The starting design is an 83-residue minibinder that lies against the reductase subunit of a flavin-dependent monooxygenase from Actinomycetes, meeting it with a short strand and two helices.

Target sequence: MATKIIENRYGERNKEVSERYLRDVFGSFVTGVTVVTAATGDGFAGFTVNSFTSVSLSPPIVLFCADLGSATATRIEGSGAFAVNILGRHQKELSDRFCTSGCDRFSGVEVASAATGAPILHDALAYVDCELDGAATAGDHRILLGRVLSAGRLCDDKEPLAFYQGGYR

Starting binder: SEEYVILPLKEAEERAHRKAIARAKRLLREKLKEMSREEIEELLEEKKEALKENEKNKDMEPQQKRFLREYLEAQIKEIEKAL

Here is the predicted structure of the unmutated complex.
Amino acid sequence: MATKIIENRYGERNKEVSERYLRDVFGSFVTGVTVVTAATGDGFAGFTVNSFTSVSLSPPIVLFCADLGSATATRIEGSGAFAVNILGRHQKELSDRFCTSGCDRFSGVEVASAATGAPILHDALAYVDCELDGAATAGDHRILLGRVLSAGRLCDDKEPLAFYQGGYR
Amino acid sequence: SEEYVILPLKEAEERAHRKAIARAKRLLREKLKEMSREEIEELLEEKKEALKENEKNKDMEPQQKRFLREYLEAQIKEIEKAL
């Protein structure tokens, strides 16, 4: 593949790419929605994440990315463990709650416990319970890798919550 | 390994707190093996100061304050063992 062709086309079109324009472009890629949860030194923490990716099956590894300025992500990294809760369409309000500052995010939420103690959102479609397996900084984000200790499907008759073009589908 | 268990929220919080303390102690032991004595003493001072700040924080819920106090106390004890 010719490097000159790829660089010219890509570079010319993206030379003055604004953050807003990038968010618009990235919005063309549909994702699921998760809530990442943990048991930290001062209690439960959790926040909504749509950057979850499976990385490896053997050994079982996942990742997610979080803004470097996220206090919740910092608390989760410090705790050394987290769970990823894959949300269903019925959980739009829960997703919004875990994006919102200044509320009791876990009030009224049915939780389960597994190996790490991270709260698992029982009404989700599935969960992945992890110990932290590494982290890295890339630009303005932190990548957190998790080694999976246990995982399960919780609901198999409900539609996934999808995020597309800056909104839920 | 523990099985998947649905618990009342407060019971889940207490169980998770105990697990968080155990994990913090394990991770701290590994970290301390890589630190000089001076670095360990600095970490101890940082944790003691965090404990003082927690005691002064009147805006935290009582359970959060207790959880953080116990968490920090467990870490301090591990650090002191390394000195």

Every structure here, and every gain, loss or tie in binding, is computed rather than measured.

The binder's strand pairs with a target strand through a backbone hydrogen bond from V5 to target S113, while binder Y4 nestles among target A112, I120, H122, Y127 and L154. On the binder's first helix, L9, A12, E13 and A16 surround target F44, and R23 and R26 make polar contacts farther along. Its third helix lays F67, L68 and Y71 over the target's G41–G43 loop. Each step mutates the incumbent, the best design so far.

## Step 1: L27V

The mutation under evaluation is L27V, and the result is predicted to bind far more loosely than the incumbent. On the first helix, L27 only grazes target S79 and G80, and valine makes no lasting contact. Binder R15 and K19 also lose contacts, although K19 gains one with target G117. Beta-branched valine suits helices less well than leucine and may unsettle this one.

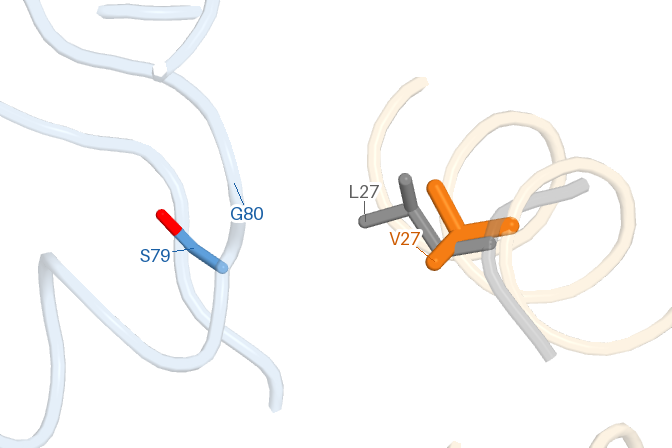
L27V beside target S79 and G80, with the old side chain in gray, the new one in orange and target residues in blue. Only one of the repeated predictions is pictured each time, with dashes for its possible hydrogen bonds; some don't hold up in repeat predictions, and the text doesn't count them.

## Step 2: F67L and Y71M

For binding to this target, F67L with Y71M computes as unfavorable. M71 keeps the tyrosine's contact with target G41, but L67 reaches only target D42, where phenylalanine also covers G43. Binder R15 and K19 lose contacts too. Flat rings may cover this glycine-rich loop better, though neither mutation can be blamed alone.

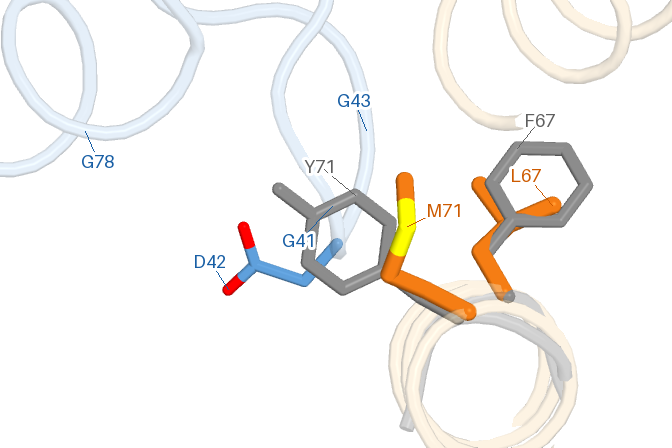
F67L and Y71M with target G41, D42, G43 and G78.

## Step 3: A12Y

The A12Y variant's affinity is estimated to be far lower than the incumbent's. The methyl group of binder A12 rests against target F44, and with tyrosine there the binder cannot be placed reliably. There is probably no room for a large ring where the helix comes so close.

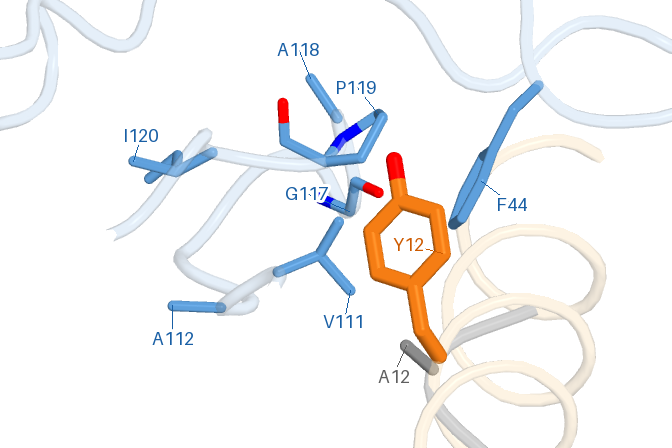
A12Y laid onto the incumbent's pose, among target F44, V111, A112 and G117–I120.

## Step 4: E2Y and L68F

The variant carrying E2Y and L68F is modelled as a weaker binder than the incumbent. Neither residue at position 2, near the binder's N-terminus, holds on to the target. F68 keeps leucine's backbone hydrogen bond to target G41 and its contact with D42. Elsewhere, binder Q64 engages D42 while binder R15 leaves target S113. These mixed changes do not clearly explain the loss.

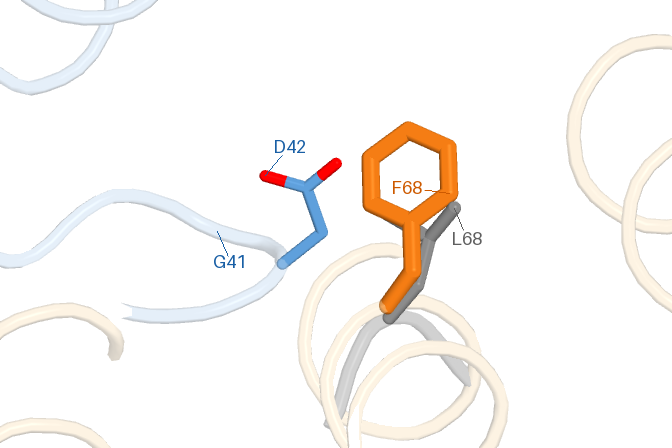
L68F beside target G41 and D42.

## Step 5: F67S

With F67S in place, the binder is expected to hold the target far more loosely. The F67 ring covers target D42 and G43, whereas the serine variant has no dependable placement. A small polar side chain presumably cannot replace that broad surface.

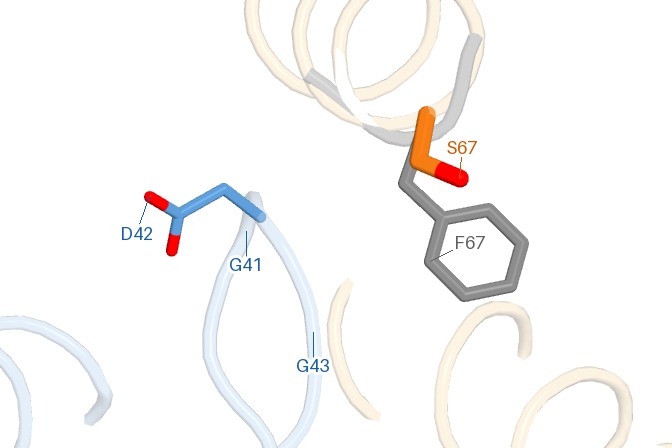
F67S at the target loop of G41, D42 and G43.

## Step 6: L7A

Next comes L7A, which gives a looser predicted binder than the incumbent. In the loop after the binder's strand, L7 makes a backbone hydrogen bond with target V111, which alanine merely brushes. Alanine has the same backbone groups, so the leucine side chain may help hold them in position.

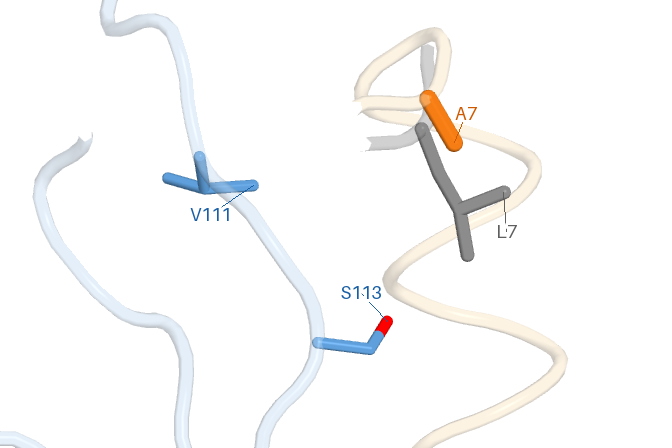
L7A with target V111 and S113.

## Step 7: Q64S and L68A

The predicted effect of Q64S with L68A on binding is favorable. On the third helix, Q64 hardly reaches target D42, but serine sits against it and hydrogen-bonds to its backbone. A68 retains leucine's contact with D42 and backbone bond to target G41. The new hydrogen bond is a plausible source of the gain, though the pair shares the credit. Both mutations are carried forward.

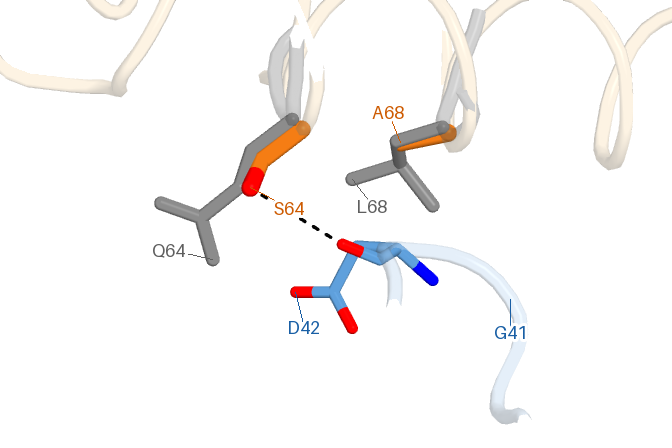
Q64S and L68A beside target G41 and D42.

## Step 8: I6N

Estimated affinity for the I6N variant falls far below that of the new incumbent. I6, on the binder's strand, leans against target E110 and H122, and asparagine leaves the binding arrangement uncertain. Isoleucine is hydrophobic and favors strands, and losing either property could matter here.

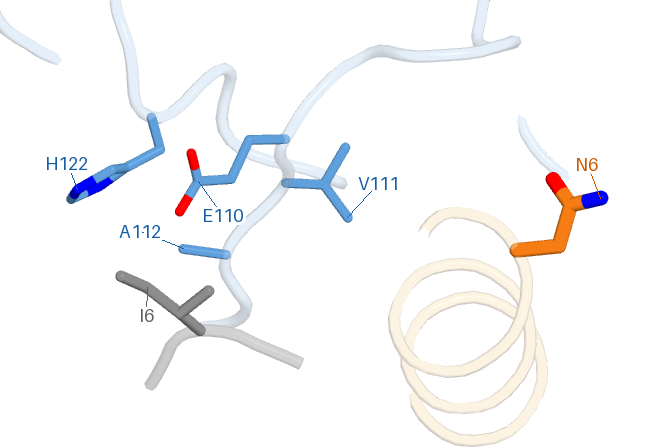
I6N laid onto the incumbent's pose, with target E110, V111, A112 and H122.

## Step 9: R23Y

The R23Y variant is predicted to be a much weaker binder than the incumbent. R23 hydrogen-bonds to the backbone of target S79 and T116 while lying along G80 and A81. No trustworthy complex emerges with tyrosine, whose single hydroxyl probably cannot bridge separate stretches of backbone as arginine's branched tip does.

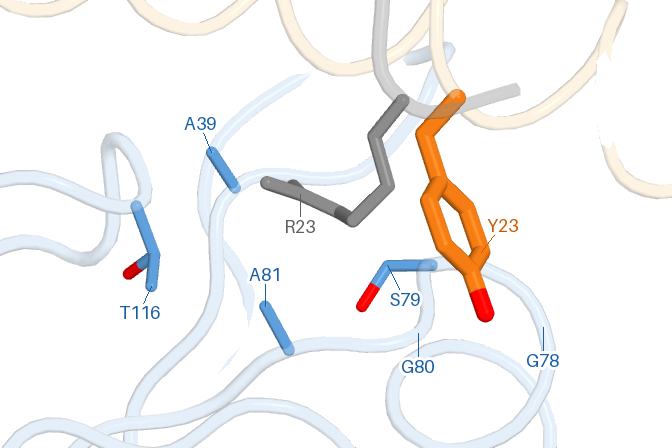
R23Y among target A39, G78–A81 and T116.

## Step 10: E2W and V5A

Once E2W and V5A are introduced, modelled binding becomes far looser. In this incumbent, binder E2 touches target A115, and binder V5 both contacts target S113 and pairs with its backbone. The variant's position on the target is unresolved. Losing a strand-friendly valine may weaken the pairing, but the bulky tryptophan could also contribute.

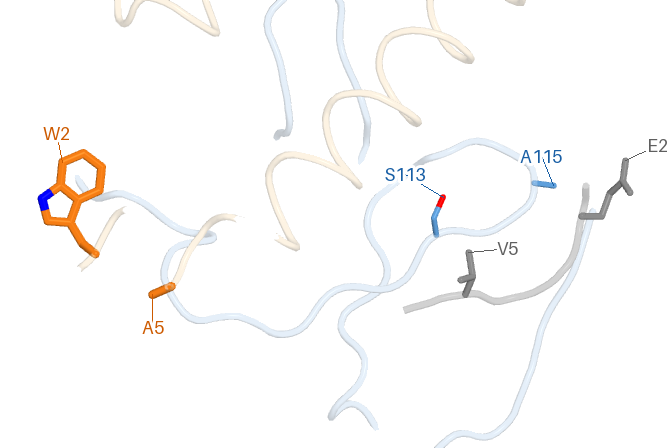
E2W and V5A laid onto the incumbent's pose, near target S113 and A115.

## Step 11: S64G

This step evaluates S64G, and the resulting binder is predicted to be looser than the incumbent. Glycine lacks the hydroxyl that serine offers the backbone of target D42, so the hydrogen bond disappears and little contact remains. This supports a role for the serine, although glycine may also make the third helix less stable.

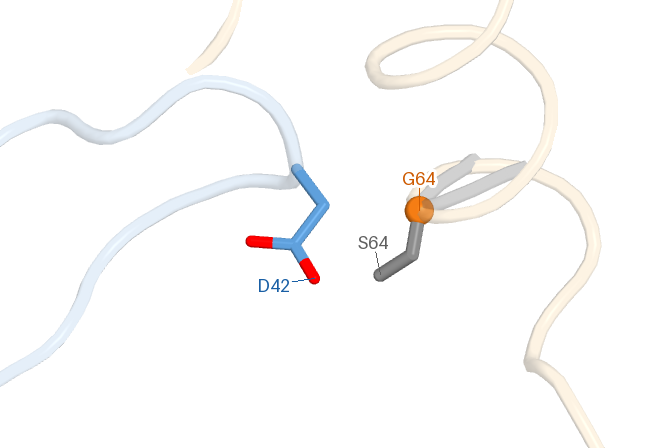
S64G beside target D42.

## Step 12: K19I

Against this target, K19I computes as strongly favorable. On the first helix, K19 contacts target A115 and T116 and hydrogen-bonds to the A115 backbone. Isoleucine keeps only the T116 contact, but binder L9 now meets target F106, and binder R23 gains a hydrogen bond to the backbone of target A39. A compact, uncharged side chain may let the whole helix seat better. K19I joins the incumbent.

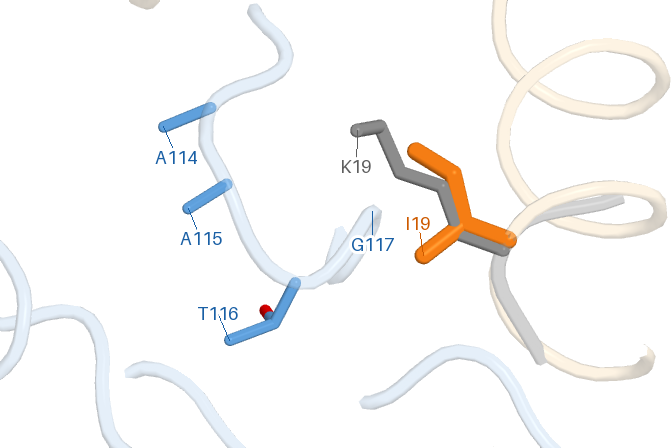
K19I with target A114, A115, T116 and G117.

## Step 13: E61K

The E61K variant's estimated affinity is close to the incumbent's. E61, in a binder loop, has no lasting partner on the target, while lysine forms a salt bridge with target D104. Such charge pairs often barely repay the cost of shedding water and fixing a flexible side chain, which may be the case here. The incumbent keeps E61.

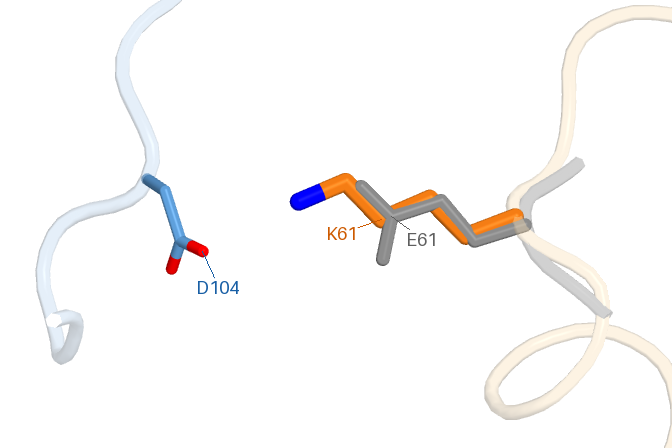
E61K and target D104.

## Step 14: F67M

The F67M variant is a weaker binder than the incumbent in the prediction. Phenylalanine lies against target D42 and G43, while methionine only skims the G41–G43 loop. Being hydrophobic is apparently not enough, and the ring's rigid, flat shape seems to count.

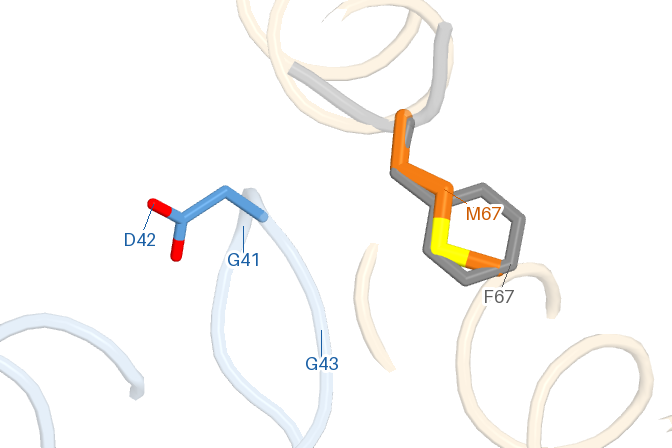
F67M over target G41, D42 and G43.

## Step 15: A12Y

With A12Y placed in the current incumbent, the binder is expected to attach far more loosely. As in step 3, alanine's contact with target F44 gives way to an uncertain complex. The mutations accepted since then do not appear to have opened room for a ring.

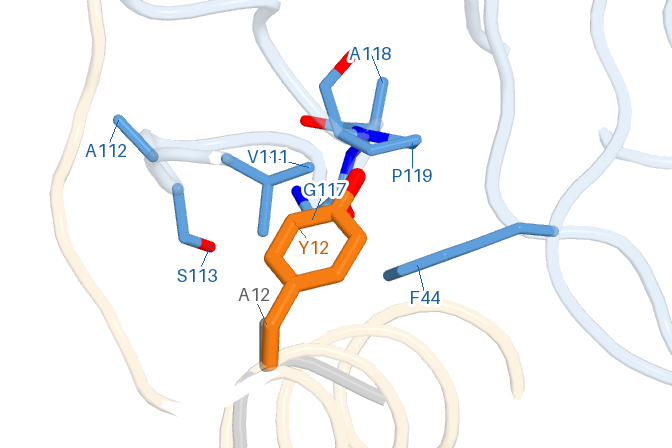
A12Y laid onto the incumbent's pose, among target F44, V111–S113 and G117–P119.

## Step 16: A16G

Here the mutation is A16G, and the result is a tighter predicted binder than the incumbent. A16 presses against target F44 and G117, whereas glycine only brushes those two and target A39. Binder I6 also loses its contact with target E110. The contacts alone do not explain the gain, though removing the methyl group may relieve crowding under the first helix. A16G is carried forward.

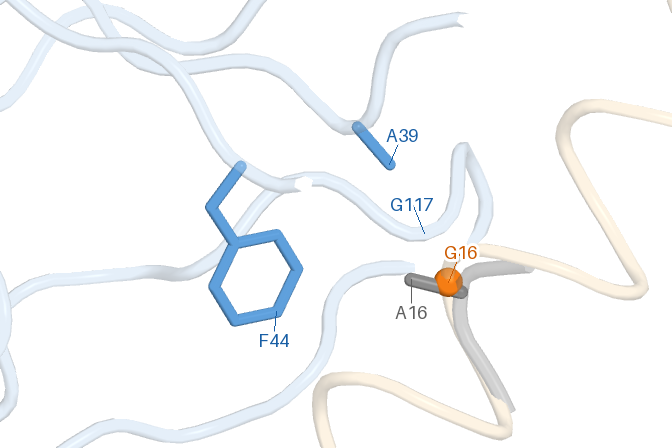
A16G with target A39, F44 and G117.

## Step 17: E13F and F67Y

Together, E13F and F67Y have an unfavorable computed effect on binding. F13 still contacts target F44, and Y67 still covers target D42 and G43. However, binder L9 loses touch with F44, and binder S64 loses its hydrogen bond to the D42 backbone. Each larger side chain may displace a neighbor, but their effects cannot be separated.

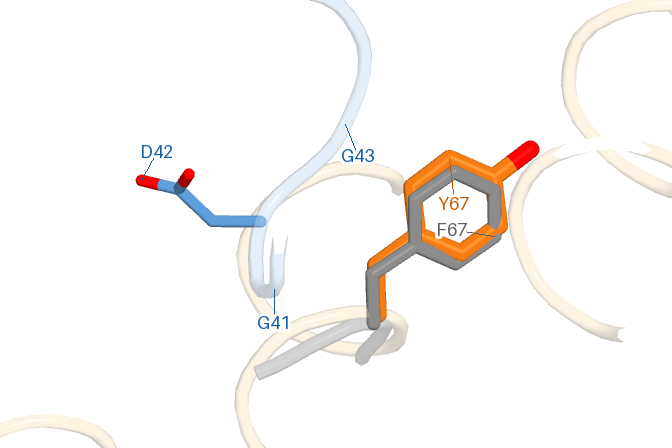
F67Y at target G41, D42 and G43.

## Step 18: G16S

The G16S variant's affinity is estimated to be lower than the incumbent's. Where glycine makes only glancing contact, serine sits against target F44 and G117 and hydrogen-bonds to the G117 backbone. Since alanine and serine both touch more yet fare worse than glycine, even a small side chain may prop the helix away from its best fit.

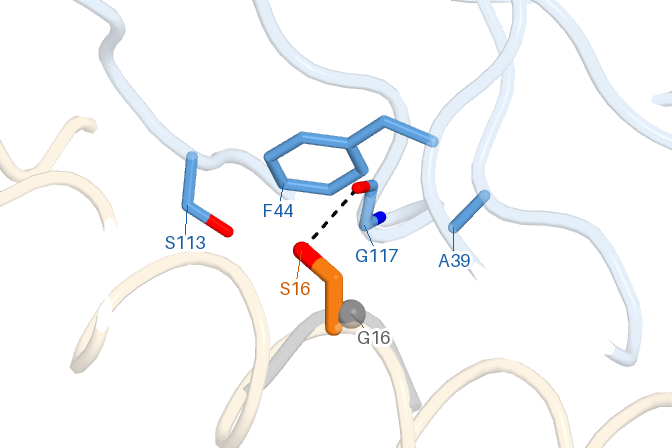
G16S among target A39, F44, S113 and G117.

## What this target wants

The best design overall carries A16G, K19I, Q64S and L68A. It is predicted to bind far better than the start, with a confidently modelled interface.

Final binder: SEEYVILPLKEAEERGHRIAIARAKRLLREKLKEMSREEIEELLEEKKEALKENEKNKDMEPQSKRFAREYLEAQIKEIEKAL

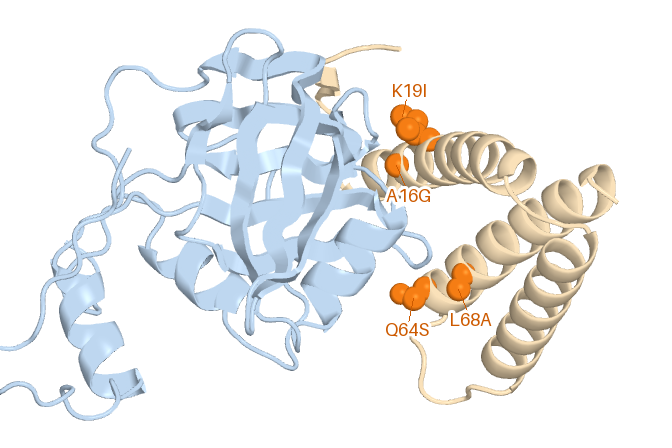
The final complex, with the target in pale blue, the binder in pale orange and side chains that differ from the start as orange spheres.

The predictions favor keeping the binder's strand region intact: Y4 in its largely hydrophobic niche, V5 paired with target S113, nonpolar I6 against target H122, and leucine at 7.

On the first helix, they favor very small residues facing target F44, namely alanine at 12 and glycine at 16, with L9 alongside. Isoleucine at 19 suits target T116, arginine at 23 ties into the target's backbone, and R26 pairs with target E131. Leucine beats valine at 27 despite making little contact.

Over the target's G41–G43 loop, they favor phenylalanine at binder position 67, with serine at 64 and alanine at 68. They argue against replacing that phenylalanine, adding bulk at 12 or 16, or assuming that an extra hydrogen bond or salt bridge will improve a design.